# Sequence changes in a minibinder against a bacterial putative restriction endonuclease domain-containing protein

The target is a putative restriction endonuclease domain-containing protein from bacteria.

Target sequence: MSASALPRMTADEFIAWALAQPEGERYELVNGQIVVMAPERLAHARAKLHIARRLQDAIAAASLPCEVVIDGVAVQVDDTTVYEPDVLVRCGPPLPGETLRITDPLIVVEVLSPSSRSRDAGLKLADYFRIASLRHYLIVATETRTVIHHARDEACAILTRIIRDGALRLDPPGLWLDGIFPGEPGP

Starting binder sequence: EEEEIIRKLIEELMKLIEELNEKYGLKIEIEDDDDDDDDDDYMEFLEFAIEQLRDYIEYFKNR

Computed backbone of the complex, before any changes:
């Protein structure tokens, strides 16, 4: 690093800064640099809500001690990287409602949009799996009914399945996720 | 005609999977589909998968 390099913002500084911003704005921190998230389109909002409901139903069906958290809550990767995934599941001890960051996600889901396709997708993959608790990273493309499922195995290798219009087994925590691609939108 | 296009897309996808697995240590597999699928939908799936894997290659190549 040259002596003229700008200081990187820390996760603590970023979270304090984000709290001071207008409500409704979404930001991420990537290697110390703030990234402004594009406005959400209706199709994206619908997809993430639907996926969150399917996850919640699957958790209940399997009687798992887990919770689904939708976007707006930060996931901290390290001191200079903080993401806000569309959906996450955690199965750790209960957290206080004032919690501003999650450090123990088990499942992270990102629903693709035009702007997230222009992001460095490999960087996000590498970053998320630096979180020790993370077992599953799902990239969901509703237009093609595709899931890219990255899973950490028992040997800590990352297994990747590219799945068209199918159900997934997410183990751990032992849930069966189906119906994440609803039928064609009505009029 | 569409069978030929699909075959070329599968060949490209498998090449990308091989490169990622052999050069960059990933463990990627794709779910096999049967012949009853709508060709247009299957082509769109293959094109999306190819696009995503090319983005991964670009990331890992530059790291």
């Amino acid at each position: 690093m040259s002596a003229s390099a700008l200081p990187r913002m820390t996760a603590d500084e970023f979270i304090a800064w984000a709290l001071a911003q207008p409500e409704g704005e979404r930001y991420e921190l990537v290697n110390g640099q703030i990234v402004v998230m594009a406005p959400e389109r209706l199709a994206h909002a619908r997809a993430k809500l639907h996926i969150a409901r399917r996850l919640q139903d699957a958790i209940a069906a399997a009687s798992l001690p887990c919770e689904v958290v939708i976007d707006g809550v930060a996931v901290q990767v390290d001191d200079t990287t903080v993401y806000e995934p569309d959906v996450l599941v955690r199965c750790g001890p209960p957290l206080p409602g004032e919690t501003l960051r999650i450090t123990d996600p088990l499942i992270v889901v990102e629903v693709l949009s035009p702007s997230s396709r222009s992001r460095d997708a490999g960087l996000k993959l590498a970053d998320y799996f630096r979180i020790a608790s993370l077992r599953h990273y799902l990239i969901v493309a509703t237009e093609t009914r595709t899931v890219i499922h990255h899973a950490r195995d028992e040997a800590c290798a990352i297994l990747t399945r590219i799945i068209r219009d199918g159900a997934l087994r997410l183990d751990p925590p032992g849930l069966w996720l189906d119906g994440i691609f609803p039928g064609e939108p009505g009029p | 005609e569409e069978e030929e296009i699909i075959r070329k897309l599968i060949e490209e996808l498998m090449k990308l999977i091989e490169e990622l697995n052999e050069k960059y240590g990933l463990k990627i597999e794709i779910e096999d589909d049967d012949d009853d699928d709508d060709d247009d939908d299957y082509m769109e799936f293959l094109e999306f998968a190819i696009e995503q894997l090319r983005d991964y290659i670009e990331y890992f190549k530059n790291r």

All structures and effects on binding described here are model predictions, and none has been measured.

## 1. Mutant E29R, Y56R, R63Y

With E29R, Y56R and R63Y, predicted affinity decreases sharply from that of the starting binder, the first parent sequence. In the parent, Glu29 forms a salt bridge with target Arg161, while Tyr56 lies against target Ala121, Gly122 and Leu125 and hydrogen-bonds to His150. Binder Arg63 has no lasting contact. The mutant cannot be placed reliably, so charge repulsion at position 29 and lost aromatic packing at 56 are only inferred causes.

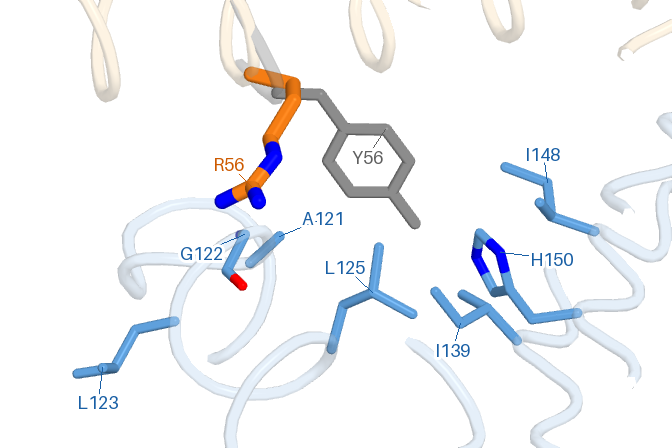
Y56R overlaid on the parent pose near target Ala121, Leu125 and His150, with the old side chain gray, the new one orange and target residues blue. Each close-up shows one of several predicted models, with close polar atoms joined by dashes; a bond that most other predictions lack is treated as absent in the text.

## 2. Mutant D37Y, F45Y, Y59F

D37Y, F45Y and Y59F give a far poorer predicted binder, with no dependable bound structure. The parent's Phe45 rests on target Thr146, Ile162 and Arg164, its Tyr59 covers target Gly122, Leu123 and Ala126, and its Asp37 only grazes Arg164. Burying a new hydroxyl at position 45 may be costly, although the three changes cannot be separated.

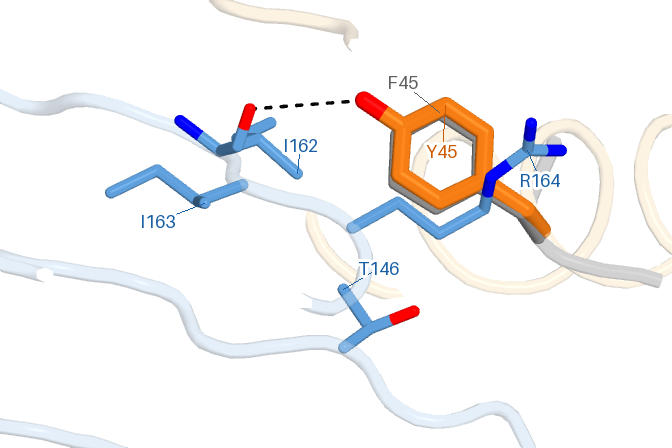
F45Y beside target Thr146, Ile162, Ile163 and Arg164.

## 3. Mutant E29H, Y56F, Y59N

The combination of E29H, Y56F and Y59N is computed to be strongly unfavorable. Its placement is uncertain, but the parent's contacts suggest reasons. Binder His29 lacks the negative charge that pairs with target Arg161, Phe56 lacks the hydroxyl that bonds to target His150, and Asn59 offers little nonpolar surface to the target helix around Leu123.

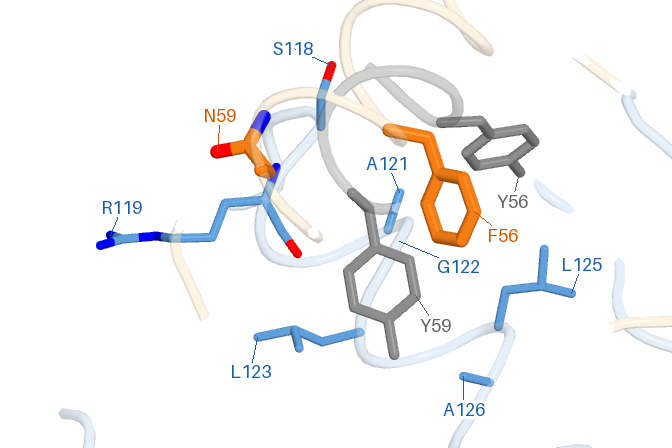
Y56F and Y59N with target Ala121, Gly122, Leu123, Leu125 and Ala126.

## 4. Mutant F48L, L53S, Y56R

Computed binding goes down steeply with F48L, L53S and Y56R. In the parent sequence, Phe48 spans target Leu112, Arg117, Ala141, Thr146 and Ile148, and Leu53 meets target Ile162. All three changes reduce the hydrophobic character of the binder's second helix, which may be why no convincing complex emerges.

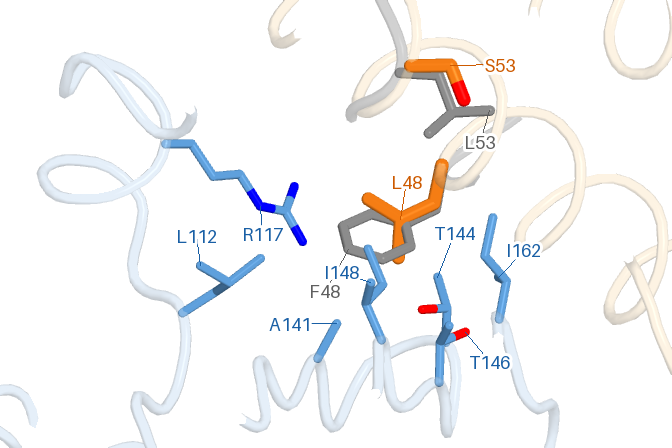
F48L and L53S overlaid on the parent pose, with target Leu112, Thr146, Ile148 and Ile162.

## 5. Mutant E29K, E31D, F48Y

A mutant carrying E29K, E31D and F48Y is much less likely to bind, by the model. The parent's Glu29 and Glu31 belong to a strand that pairs through its backbone with target Thr160 and Ile162. Lysine would bring a positive charge near target Arg161, aspartate would shorten the side chain resting on target Ile163, and tyrosine would add a hydroxyl to a largely nonpolar patch. Without a reliable structure, each remains a conjecture.

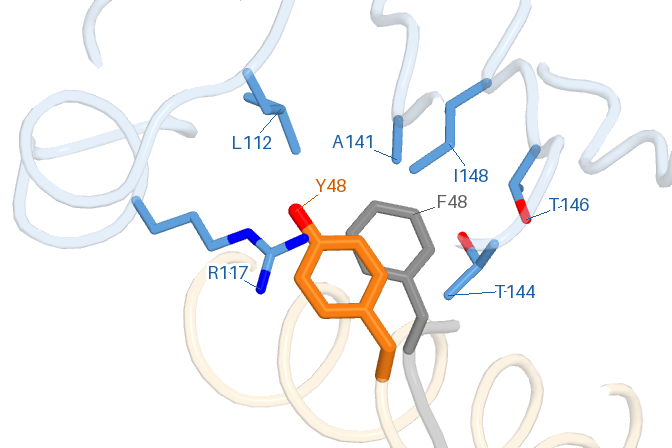
F48Y superimposed on the parent pose among target Leu112, Ala141, Thr146 and Ile148.

## 6. Mutant F48W, Y56F, Y59L

Predicted affinity decreases greatly on introducing F48W, Y56F and Y59L, and the binding mode is unresolved. Tryptophan may fit poorly between target Leu112 and Ile148, while leucine replaces the flat ring lying over target Gly122. As in mutant 3, binder Phe56 cannot supply the hydrogen bond to target His150, a possible shared cause.

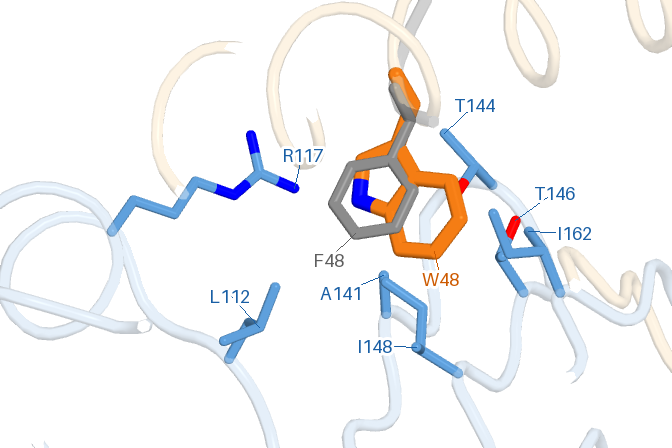
F48W overlaid on the parent pose, with target Leu112, Arg117, Thr146 and Ile148.

## 7. Mutant F48L, Y59L, R63A

Together, F48L, Y59L and R63A make a much poorer predicted binder. Binder Arg63 has no stable partner, so suspicion falls on exchanging two rings for leucines, one facing target Leu112 and Ile148, the other target Leu123 and Ala126. The combined loss of packing may be too great, but no trustworthy complex is available to show it.

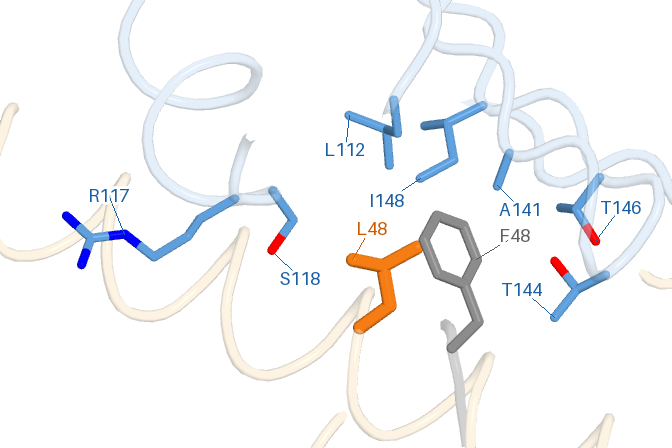
F48L among target Leu112, Arg117, Ala141, Thr146 and Ile148.

## 8. Mutant D37G, F48L, Y59F

D37G, F48L and Y59F are computed to be highly unfavorable as a set, leaving the binder without a well-defined position. Glycine could loosen the binder loop that skims target Arg164, and leucine offers less surface at position 48, whereas Phe59 preserves the ring facing the target helix. The parent's contacts do not readily explain so large a loss.

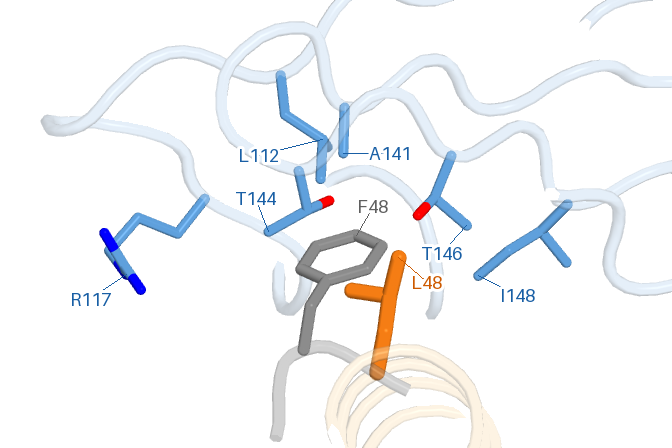
F48L with target Leu112, Ala141, Thr144, Thr146 and Ile148.

## 9. Mutant K27F, F45L, E51K

With K27F, F45L and E51K, computed binding goes down heavily. The parent's Lys27 lies along target Ala157 and Leu159 and makes a backbone hydrogen bond to Thr160, which phenylalanine could in principle keep. Binder Leu45 may cover target Ile162 less well, and Lys51 may repel target Arg117, which Glu51 only brushes. The new geometry is too uncertain to distinguish these possibilities.

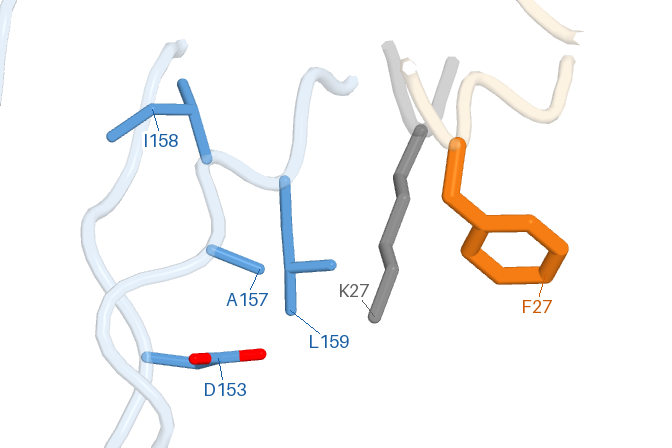
K27F laid over the parent pose near target Asp153, Ala157, Ile158 and Leu159.

## 10. Mutant D34A, E51D

Predicted affinity increases with D34A and E51D. Binder Asp34 has no persistent contact, whereas Ala34 settles against target Arg164. At position 51, the shorter aspartate turns a glancing contact with target Arg117 into packing and a salt bridge, perhaps because it holds the same charge in a better position. Either change could account for the gain, and both enter the parent sequence.

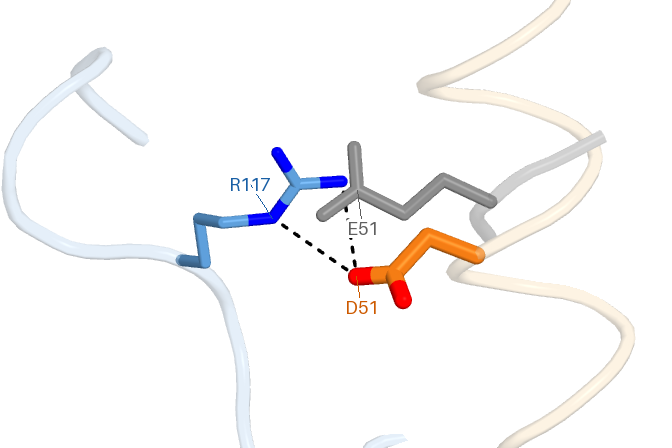
E51D beside target Arg117.

## 11. Mutant D36S, L53E, D55K

D36S, L53E and D55K yield a far poorer predicted binder than the new parent. There, binder Asp55 hydrogen-bonds to the backbone of target Ala121 and Gly122, while binder Asp36 and Leu53 only skim target Arg164 and Ile162, respectively. Lysine cannot accept those bonds, and Glu53 would put a charge beside a hydrophobic side chain. Both explanations are tentative, since the mutant finds no reliable placement.

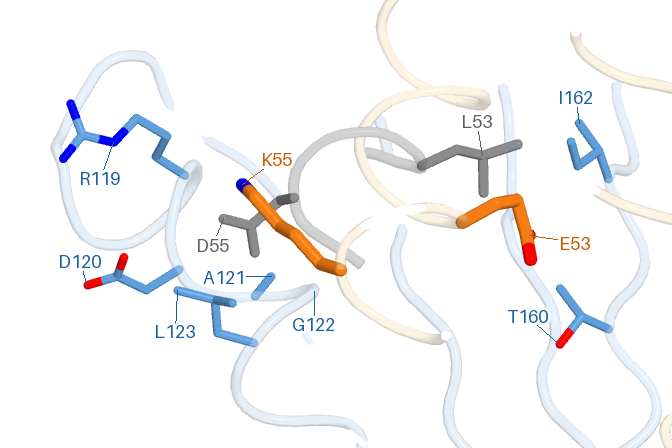
D55K and L53E with target Ala121, Gly122, Thr160 and Ile162.

## 12. Mutant E29R, E31Q, F60Y

The changes E29R, E31Q and F60Y leave the design much less likely to bind, by the model. In the current parent, Glu29 rests on target Leu159, Glu31 holds the salt bridge to target Arg161, and Phe60 has no regular partner. The mutant's contacts cannot be assigned, but removing both acids while adding an arginine plausibly makes this strand a poor electrostatic match for Arg161.

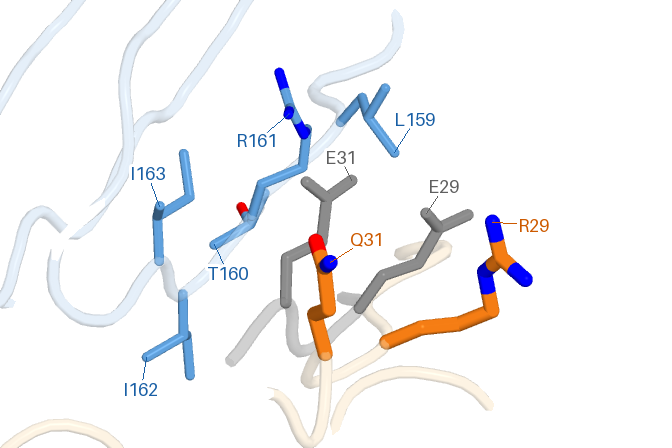
E29R and E31Q overlaid on the parent pose along target Leu159 to Ile163.

## 13. Mutant I28V, E31I, D33K

Computed binding goes up with I28V, E31I and D33K. Binder Val28 keeps the contact with target Thr160. Ile31 gives up a salt bridge but lies against target Arg161 and Ile163 and adds a backbone hydrogen bond to Arg164, while binder Glu29 resumes the pairing with Arg161. Unlike the unengaged Asp33, binder Lys33 bonds through its backbone to target Arg164 and touches Gly166.

Isoleucine favors strand conformations, so a longer stretch of strand pairing is a reasonable explanation, though no single change is isolated. All three are carried forward.

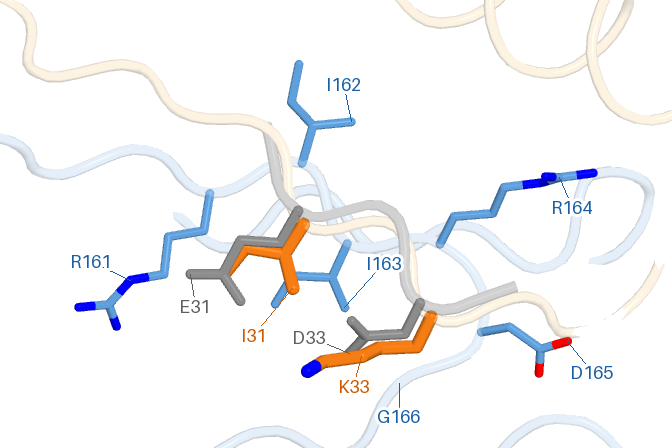
E31I and D33K along target Arg161 to Gly166.

## 14. Mutant D41A, D55E, Y59F

D41A, D55E and Y59F produce a better predicted binder. Binder Ala41, like the aspartate, hardly reaches target Arg164. Glu55 trades hydrogen bonds to the backbone of target Ala121 and Gly122 for contact with Ser118, and binder Phe59 covers the same target residues as tyrosine. Elsewhere, binder Val28 gains contact with target Ile162, and binder Lys27 loses a backbone bond to target Ile158.

These exchanges do not clearly explain the gain, but they show that Y59F, also present in mutants 2 and 8, can be accommodated. This mutant becomes the parent sequence.

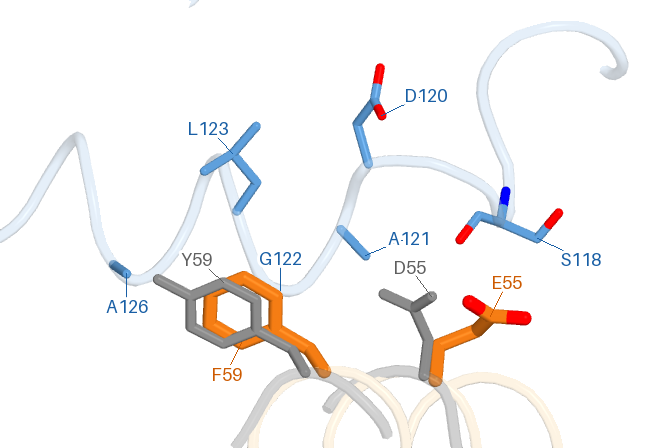
Y59F and D55E with target Ser118, Ala121, Gly122, Leu123 and Ala126.

## 15. Mutant E29H, F45Y

Pairing E29H with F45Y is computed to be very unfavorable, and no credible bound arrangement results. Histidine removes the charge that complements target Arg161, and tyrosine adds a polar group to the ring seated on target Thr146, Ile162 and Arg164. Each change appears in an earlier unfavorable mutant, and either could be responsible.

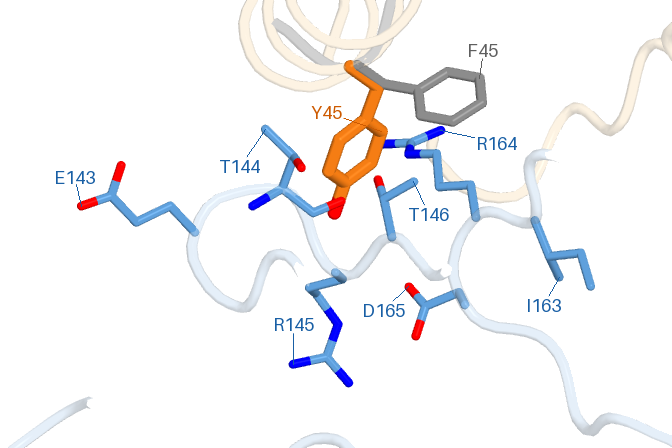
F45Y superimposed on the parent pose near target Thr146, Ile163 and Arg164.

## 16. Mutant F45Y, F48E

With F45Y and F48E, predicted affinity decreases by a wide margin. Binder Tyr45 keeps the old contacts, reaches target Ile163 and hydrogen-bonds to the backbone of Ile162. Binder Glu48 gains a salt bridge to target Arg117 and a hydrogen bond to Thr144, but leaves Leu112 and Ile148.

Along the paired strands, binder Lys27 gains bonds to target Asp153 and Ile158. However, binder Val28 parts from target Ile162, and target Arg164 loses its backbone bond to binder Ile31 and its salt bridge to binder Asp32. The new polar contacts apparently fail to repay the lost packing and the cost of stripping water from a carboxylate.

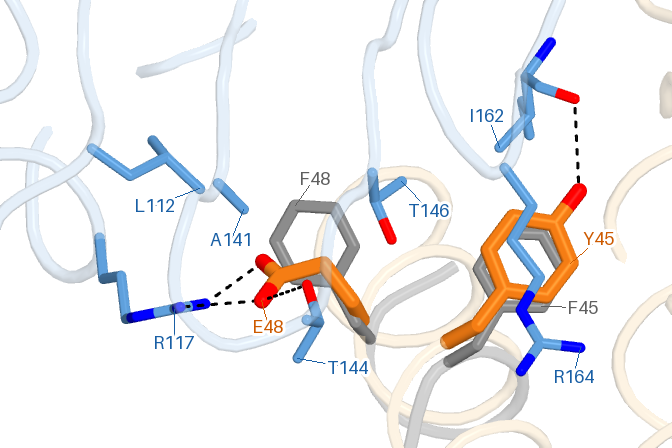
F48E and F45Y with target Leu112, Arg117, Thr144, Ile162 and Arg164.

## 17. Mutant L26F, F48L

L26F and F48L leave predicted affinity essentially unchanged, and the parent sequence is retained. Binder Phe26 adds target Leu125 to the existing contact with Ile158, whereas binder Leu48 keeps only target Thr146, losing Leu112, Ala141 and Ile148. Binder Lys27 regains its backbone bond to target Ile158, and binder Val28 loses target Ile162. Gains and losses may cancel, or leucine may simply be tolerated here, so the earlier losses cannot be assigned to F48L alone.

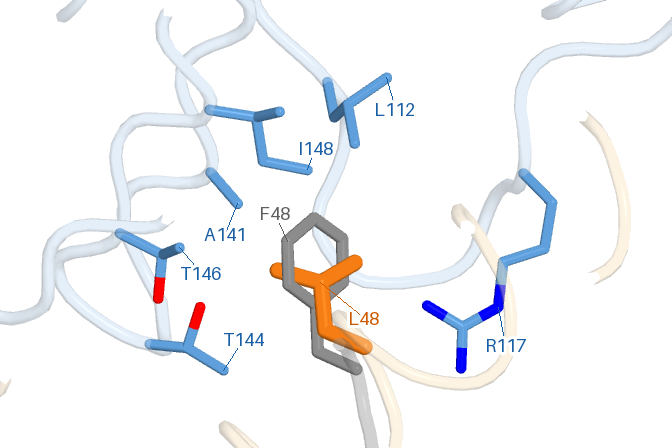
F48L beside target Leu112, Ala141, Thr146 and Ile148.

## The final design and what the predictions favor

Mutant 14 is the best design overall, a far better predicted binder than the start, with a confidently modelled interface. It carries I28V, E31I, D33K, D34A, D41A, E51D, D55E and Y59F.

Final sequence: EEEEIIRKLIEELMKLIEELNEKYGLKVEIIDKADDDDDDAYMEFLEFAIDQLREYIEFFKNR

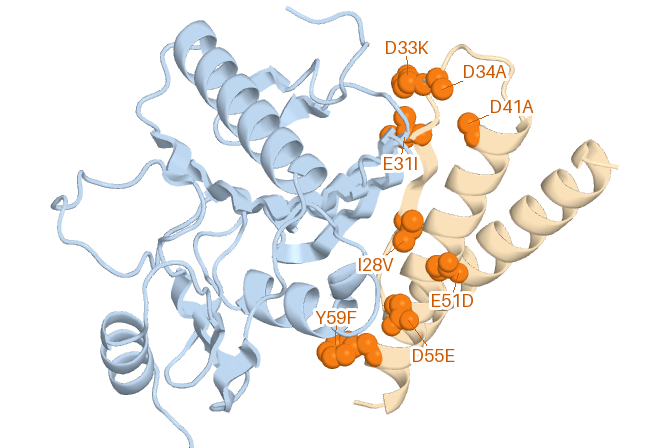
The final complex, with the target pale blue, the binder pale orange and side chains that differ from the start as orange spheres.

Because every mutant combines changes, preferences at single positions are inferences. The predictions favor a binder whose residues 27 to 33 pair through their backbone with target Thr160, Ile162 and Arg164. Valine or isoleucine suits positions 28, 30 and 31, and glutamate at 29 complements target Arg161. Just beyond, binder Ala34 lies against target Arg164, whose charge is met by binder Asp32 and Asp36.

On the binder's second helix, the predictions favor a hydrophobic, largely aromatic face. Phe45, Ala49 and Leu53 gather around target Ile162, and Phe48 covers target Leu112 and Ile148, although leucine there is tolerated alongside Phe26. Tyr56 supplies a ring for the target helix and a hydroxyl for target His150, while position 59 accepts phenylalanine or tyrosine. Acidic residues at 51 and 55 suit the rim near target Arg117 and Ser118.

The changes to avoid are those that accompany large predicted losses: lysine, arginine or histidine at 29, tyrosine or leucine at 45, replacement of Tyr56, polar or charged side chains at 48 and 53, and lysine at 51 or 55. Extra polar bonds appear to be a poor exchange for hydrophobic packing at the center of this interface.